Mutations in a minibinder against a SnoaL-like domain-containing protein

The binder covered a patch of its target, a SnoaL-like domain-containing protein, where proline-bearing loops and one face of a helix lay beside a tryptophan and an aspartate on strands. The binder was a helical miniprotein of 92 residues that met this surface with its first two helices. All structures and binding outcomes here were computed, and none was measured.

Target sequence: MDPKAEAEDIHQRREGKTSKSTAANNKAIVLEAIETLFNKRDYAAAERFWSPNYIQHSAHIAPGRDGLFGLVKSPPDTLNYEHDMIVAEGNLVIVHGRFSGSGAPTSWIAADILVMEEGVLAEHWDDTQDEATSVQSKSGNPMFGSSFPG

Starting binder sequence: NELLEFLRALRRFIRRLLEYIRRVAAAGGPAESALSFYYSKGESYVEEAEGLKNLTPEEAREYEEIKRDYEELERKYEELMEENRRRRAAAQ

Predicted complex (target, then binder):
Amino acid sequence: MDPKAEAEDIHQRREGKTSKSTAANNKAIVLEAIETLFNKRDYAAAERFWSPNYIQHSAHIAPGRDGLFGLVKSPPDTLNYEHDMIVAEGNLVIVHGRFSGSGAPTSWIAADILVMEEGVLAEHWDDTQDEATSVQSKSGNPMFGSSFPG
Amino acid sequence: NELLEFLRALRRFIRRLLEYIRRVAAAGGPAESALSFYYSKGESYVEEAEGLKNLTPEEAREYEEIKRDYEELERKYEELMEENRRRRAAAQ
């Protein structure tokens, strides 16, 4: 089976017959997983939200749960995440949010794409940008929330 | 001054990362995946700062401190990556 056909088949299976409670439940699980891992740093509790076969597509995160958790365990311990938009369709969840507190000169605005399997996070992609100030912004609109940083 | 604040934040970031890499190296273990992520971010920020022009004296002083610390970070990072390559090759 060619990779494109397999990818489309996976997507359609994730979009199968769903109820409103399934999509709402998947969003809630994703938000709780992120809160538990990134904000609370309760690694034992967080581990149960990720599949033991978790697949990572980010270019900067090592494979599996260990790769993701290792990133979060790194100093500084002030990393914080907040979301502003989240959507779900079937088993696909996309969340838009902000990572702050890394010690970097800017916060990072991320879109995180997740595939859910049986109530856990099974697969992940991301796109990340440095948060622009009002001077840097060409559009004149903040990347996150209603205000520019600073 | 927005530029001065950026440079001061970058200086703190580079120094924190240098401290982190020193701890990893002292522990004698393999480089952590997070180290490569933060290093690549630091490289990008320093490259951006290198392109800045018409710095005030204060901004220029901050940049020179950043450059000095980044050069040490670069040496330490390359040493750690070379050690990791040797360790990986020996395991095969």
């Amino acid at each position: 089976m060619d990779p494109k056909a397999e990818a489309e088949d996976i997507h359609q299976r994730r979009e199968g017959k769903t109820s409103k409670s399934t999509a709402a439940n998947n969003k809630a699980i994703v938000l709780e997983a992120i809160e538990t891992l990134f904000n609370k740093r309760d690694y034992a509790a967080a581990e149960r939200f990720w599949s033991p076969n978790y697949i990572q597509h980010s270019a900067h995160i090592a494979p599996g749960r260990d790769g993701l958790f290792g990133l979060v365990k790194s100093p500084p311990d002030t990393l914080n995440y907040e979301h502003d938009m989240i959507v779900a369709e079937g088993n696909l969840v996309i969340v838009h949010g902000r990572f702050s507190g890394s010690g970097a000169p800017t916060s990072w605005i991320a879109a995180d794409i997740l595939v859910m399997e049986e109530g856990v996070l099974a697969e992940h992609w991301d796109d990340t940008q440095d948060e622009a100030t009002s001077v840097q912004s060409k559009s004149g609109n903040p990347m996150f929330g209603s205000s520019f940083p600073g | 001054n927005e530029l001065l604040e950026f440079l001061r934040a970058l200086r703190r970031f580079i120094r924190r990362l240098l401290e982190y890499i020193r701890r990893v190296a002292a522990a004698g273990g393999p480089a952590e995946s997070a180290l490569s992520f933060y290093y690549s971010k630091g490289e990008s920020y320093v490259e951006e700062a290198e392109g800045l022009k018409n710095l005030t004296p204060e901004e220029a002083r901050e940049y020179e401190e950043i450059k000095r610390d980044y050069e040490e970070l670069e040496r330490k990072y390359e040493e750690l990556m070379e050690e990791n390559r040797r360790r990986r090759a020996a395991a095969q």

Each mutant was built on the best design so far and compared with it. Mutations always refer to binder residues.

1. A31D replaced a loop alanine that had no consistent contact with the target. The calculation favored the mutant, and it became the best design so far. The new aspartate only grazed target G70, a contact too slight to explain the gain.

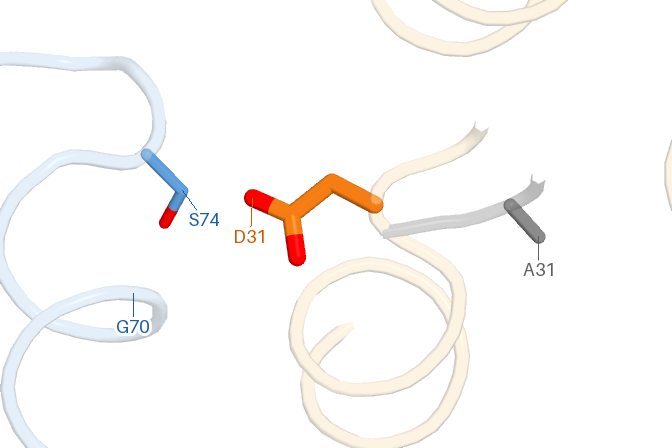
A31D is shown near target G70 and S74, with the old side chain in gray, the new one in orange and the target's residues in blue. In every panel, a dashed line is a polar contact in that particular model; some don't hold up in repeat predictions, and the text doesn't count them.

2. K41E reversed the charge of a helix 2 lysine that lay against target W108 and formed a salt bridge with target D130. It was strongly disfavored by the calculation, and K41 stayed. The mutant could not be placed reliably on the target. A glutamate here would probably exchange attraction to D130 for repulsion, while offering less hydrocarbon to the tryptophan ring.

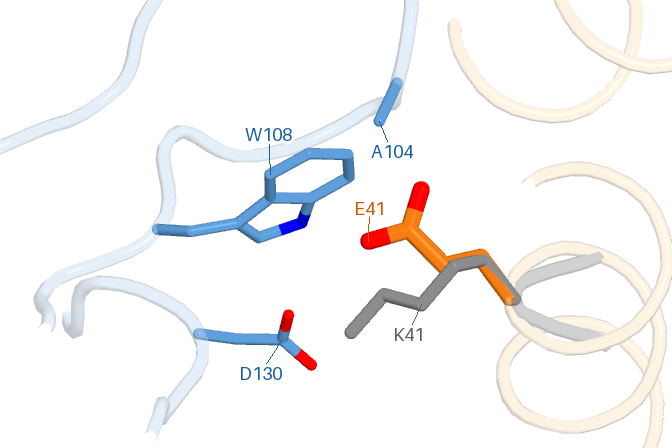
K41E is overlaid on the earlier design's pose, beside target A104, W108 and D130.

3. F6I put isoleucine in place of a helix 1 phenylalanine that rested on target P105. The calculation went heavily against it, so F6 was kept. No dependable binding pose emerged. Aromatic faces fit well against proline rings, and a smaller, branched side chain may have been unable to reproduce that fit.

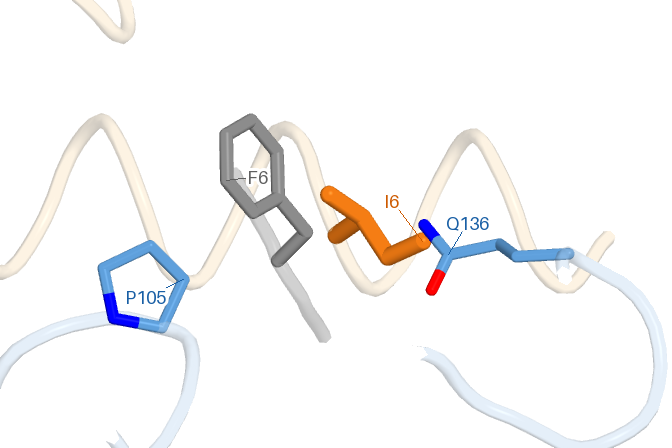
F6I is shown with target P105 and Q136.

4. Y45D removed a helix 2 tyrosine that touched target A104, P105 and D130 and hydrogen-bonded to W108 and D130. This mutant was disfavored and set aside. Its position on the target was uncertain. Aspartate lacks the ring and the reach of tyrosine, and it probably also brought an unwelcome negative charge toward D130.

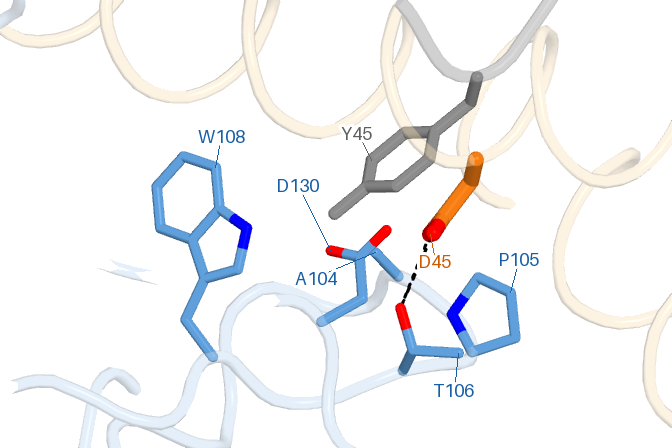
Y45D is shown among target A104, P105, T106, W108 and D130.

5. F13V shortened a helix 1 residue whose ring lay along the target loop at G103, A104 and P105. The calculation disfavored it by a wide margin, and F13 remained. The modelled complex was too uncertain to yield contacts. A stretch of glycine, alanine and proline offers a shallow surface that a broad ring can cover, and valine was probably too small to do so.

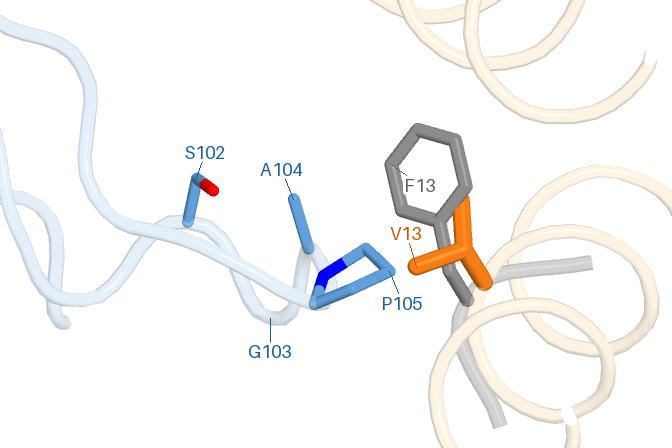
F13V is shown beside target S102, G103, A104 and P105.

6. L10M exchanged a helix 1 leucine in contact with target P105 for methionine. The result was strongly unfavorable, and leucine was retained. No trustworthy pose was found. Since both residues are hydrophobic, the shape of leucine may have mattered, either against P105 or in supporting the neighboring binder rings of F6 and F13.

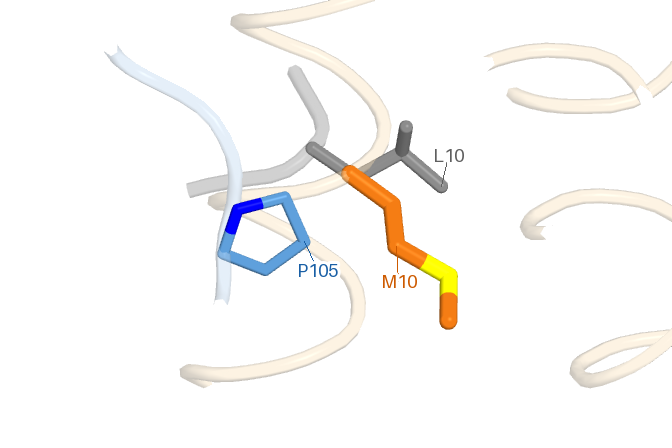
L10M is shown next to target P105.

7. Y20I, A34V and K41P were made together. Binder Y20 had touched target S74 and P75, A34 had touched target L71, and K41 had engaged target W108 and D130. The calculation strongly disfavored the combination, and none of it was kept. The binder had no well-defined placement. Proline would remove the salt bridge and could distort helix 2, although its effect could not be separated from those of the two β-branched residues, which also suit helices poorly.

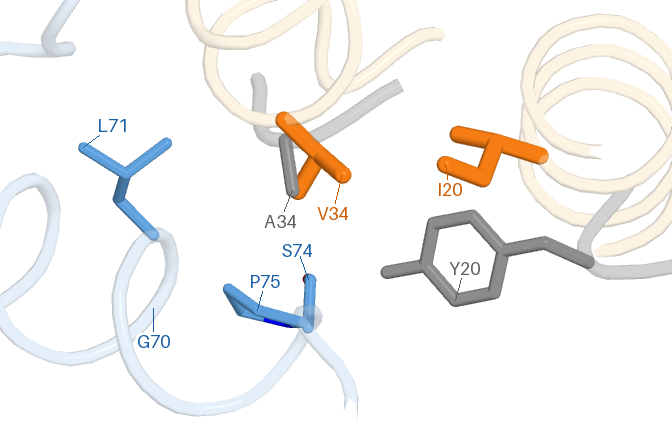
A34V and Y20I are shown with target G70, L71, S74 and P75.

8. F37H substituted histidine for a helix 2 phenylalanine that sat against target H60 and W108. It was disfavored relative to the best design so far, which kept F37. Histidine reached the same target residues, so the contacts alone did not account for the loss. Its smaller, more polar ring may have gained less from burial against those aromatic side chains.

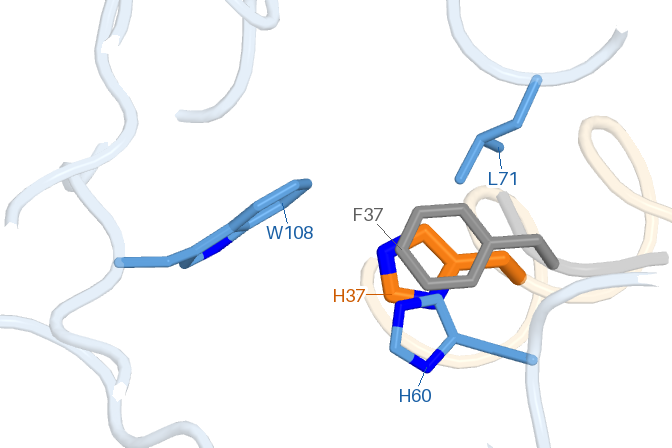
F37H is shown with target H60, L71 and W108.

9. A9V, F37K and S40G changed an alanine touching target P105, the phenylalanine against target H60 and W108, and a helix 2 serine with no regular target partner. The calculation disfavored this set, and it was dropped. The binder adopted a different pose, in which V9 met target T133, K37 formed a salt bridge with target D130, and G40 still had no lasting contact. The new charge pair apparently did not make up for the lost aromatic packing, though valine and glycine could also have weakened their helices.

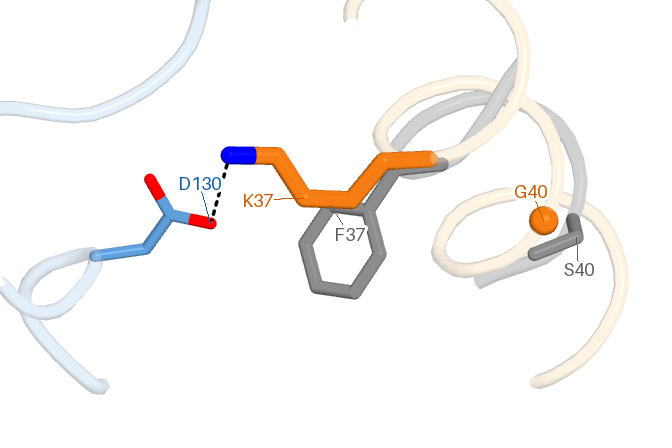
F37K and S40G are shown with target D130, with the old binder overlaid on the new pose.

10. L10D placed a carboxylate where binder leucine had contacted target P105. This mutant was heavily disfavored and went no further. No reliable complex was predicted. Burying a charge among nonpolar groups is costly, and together with L10M the result suggested that the position needed both the hydrophobicity and the shape of leucine.

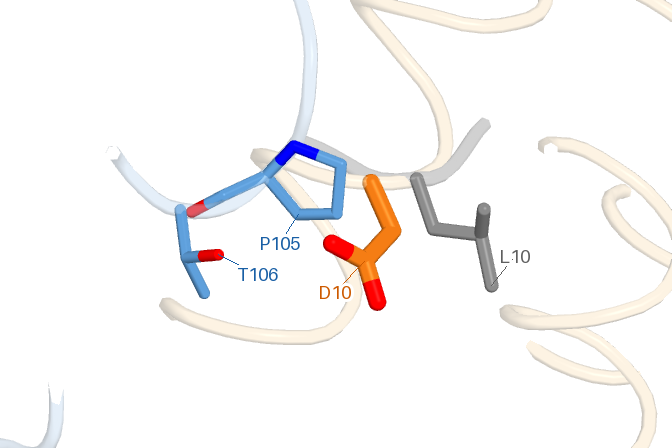
L10D is overlaid on the earlier design's pose, near target P105 and T106.

11. E48R reversed the charge of a helix 2 glutamate that lay close to target D130. The mutation was favored by the calculation and joined A31D in the best design so far. R48 formed a salt bridge with D130, and elsewhere binder E2 gained a contact with target V135. The likely benefit was that repulsion between two carboxylates became attraction, the converse of what K41E probably did near the same aspartate.

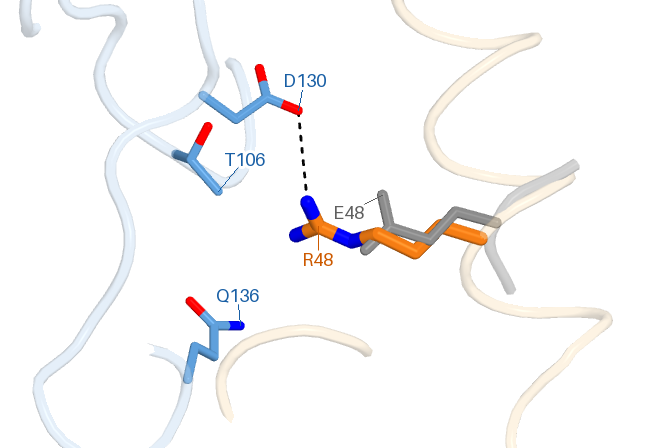
E48R is shown with target T106, D130 and Q136.

12. R16Q, Y45D and E74R were combined. Binder R16 had brushed target P76, S102 and G103, while E74 on helix 3 had no persistent target contact. Y45 had lain against target A104, P105 and D130, with hydrogen bonds to T106, W108 and D130. The calculation came out against the mutant, and the best design so far was unchanged. Neither Q16 nor R74 held a target contact. D45 still touched P105 and hydrogen-bonded to T106, but its charge sat near D130. Binder S33 gained packing and a hydrogen bond with the backbone of target G67, and binder F37 formed a main-chain hydrogen bond with that of target H60, whereas binder E2 lost its hold on target T133 and V135. Y45D was the likeliest cause, having already been disfavored alone.

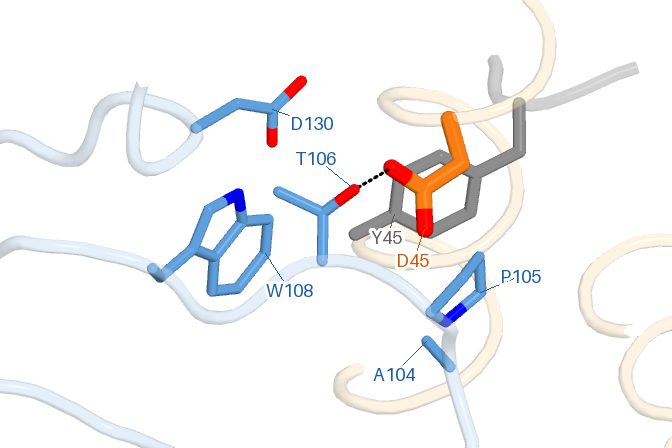
Y45D is shown with target A104, P105, T106, W108 and D130.

13. L10Q, A34M and F37Q altered residues that had contacted, respectively, target P105, target L71, and the target cluster of H60, L71 and W108. The calculation strongly disfavored them, and all were discarded. The binding pose was left unresolved. The glutamines made hydrophobic positions polar, and methionine may have crowded L71, but the share of each mutation remained unknown.

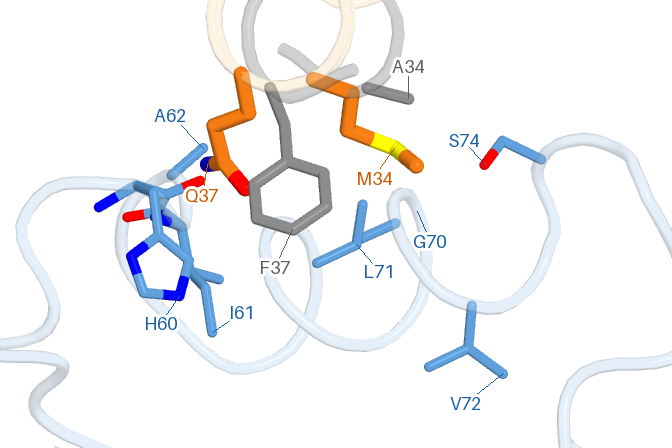
A34M and F37Q are overlaid on the earlier design's pose, with target residues including H60, A62, L71 and S74.

14. R16Q, Y20L and A27S all fell on helix 1. R16 had made glancing contact with target P76, S102 and G103, Y20 had rested on target P75, and A27 had no stable target partner. The calculation favored this mutant, and all three mutations were carried forward. Q16 settled against P76 and hydrogen-bonded to the backbone of S102, L20 touched target S74, and S27 found no partner. Binder Y38 gained contacts with S74 and P75 and a hydrogen bond to the backbone of target L71, while binder E2 lost target V135. The smaller leucine may have made room for Y38. No single mutation could be credited, and Q16 had not made these contacts in mutant 12, so its role seemed to depend on its surroundings.

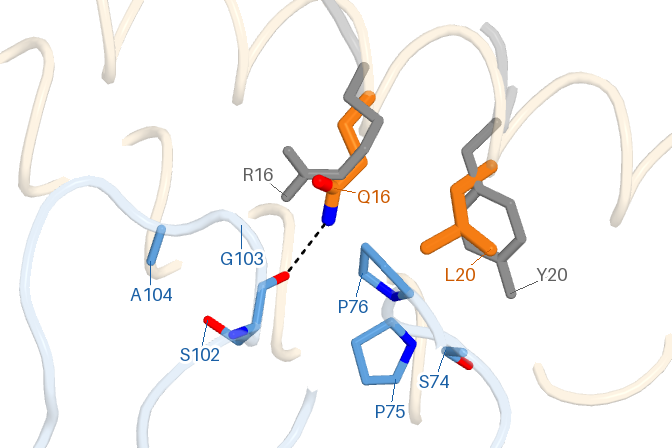
R16Q and Y20L are shown with target S74, P75, P76, S102, G103 and A104.

15. F13I put isoleucine in place of the binder ring covering target G103, A104 and P105. It was disfavored by a large margin, and F13 stayed. No credible pose was obtained. Isoleucine is larger than valine but similarly branched, so both results pointed to a need for the reach and flat face of phenylalanine.

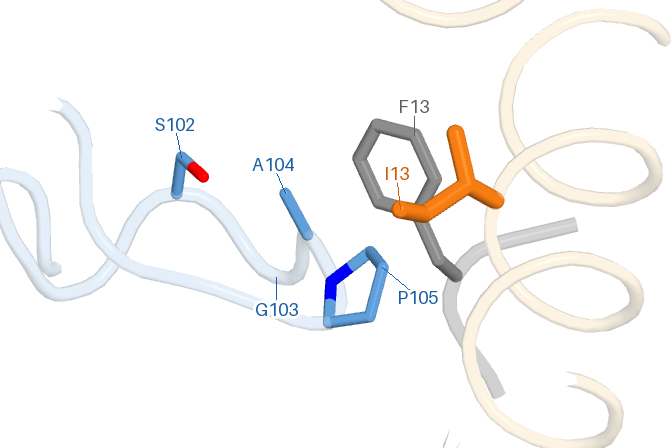
F13I is shown beside target S102, G103, A104 and P105.

The best design overall was mutant 14, which carried R16Q, Y20L, A27S, A31D and E48R. The calculation strongly favored it over the starting binder, and its interface was predicted with confidence.

Final binder sequence: NELLEFLRALRRFIRQLLELIRRVAASGGPDESALSFYYSKGESYVERAEGLKNLTPEEAREYEEIKRDYEELERKYEELMEENRRRRAAAQ

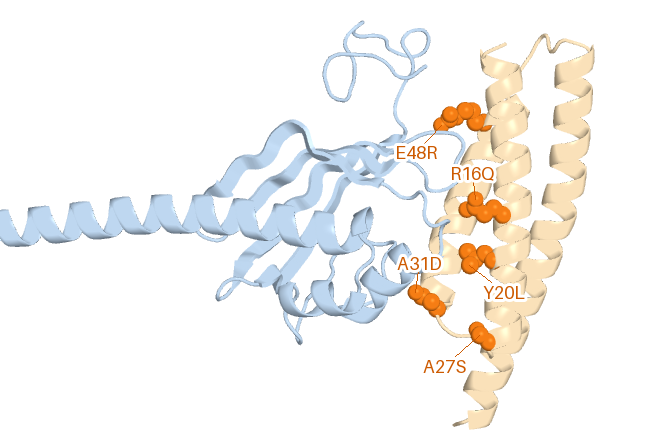
The whole final complex is shown with the target in pale blue, the binder in pale orange and the side chains that differ from the start as orange spheres.

The predictions favored a binder that covered the target loop around P105 with closely fitting hydrophobic side chains, notably phenylalanines at binder positions 6 and 13. Leucine was preferred at 10, although it was not among the final contacts and may have acted as a support. On helix 2, they favored phenylalanine at 37 against target H60, L71 and W108, and tyrosine at 45 for both packing and hydrogen bonds. Target D130 was best met with positive charge, from binder K41 and R48. Glutamine at 16, leucine at 20 and serine at 27 were favored as a group, with binder Y38 lying along the target helix, and aspartate at 31 helped for no evident reason. The changes to avoid, by these predictions, were acidic residues near target D130, branched aliphatic residues in place of the rings on P105, and polar side chains at binder positions 10 and 37.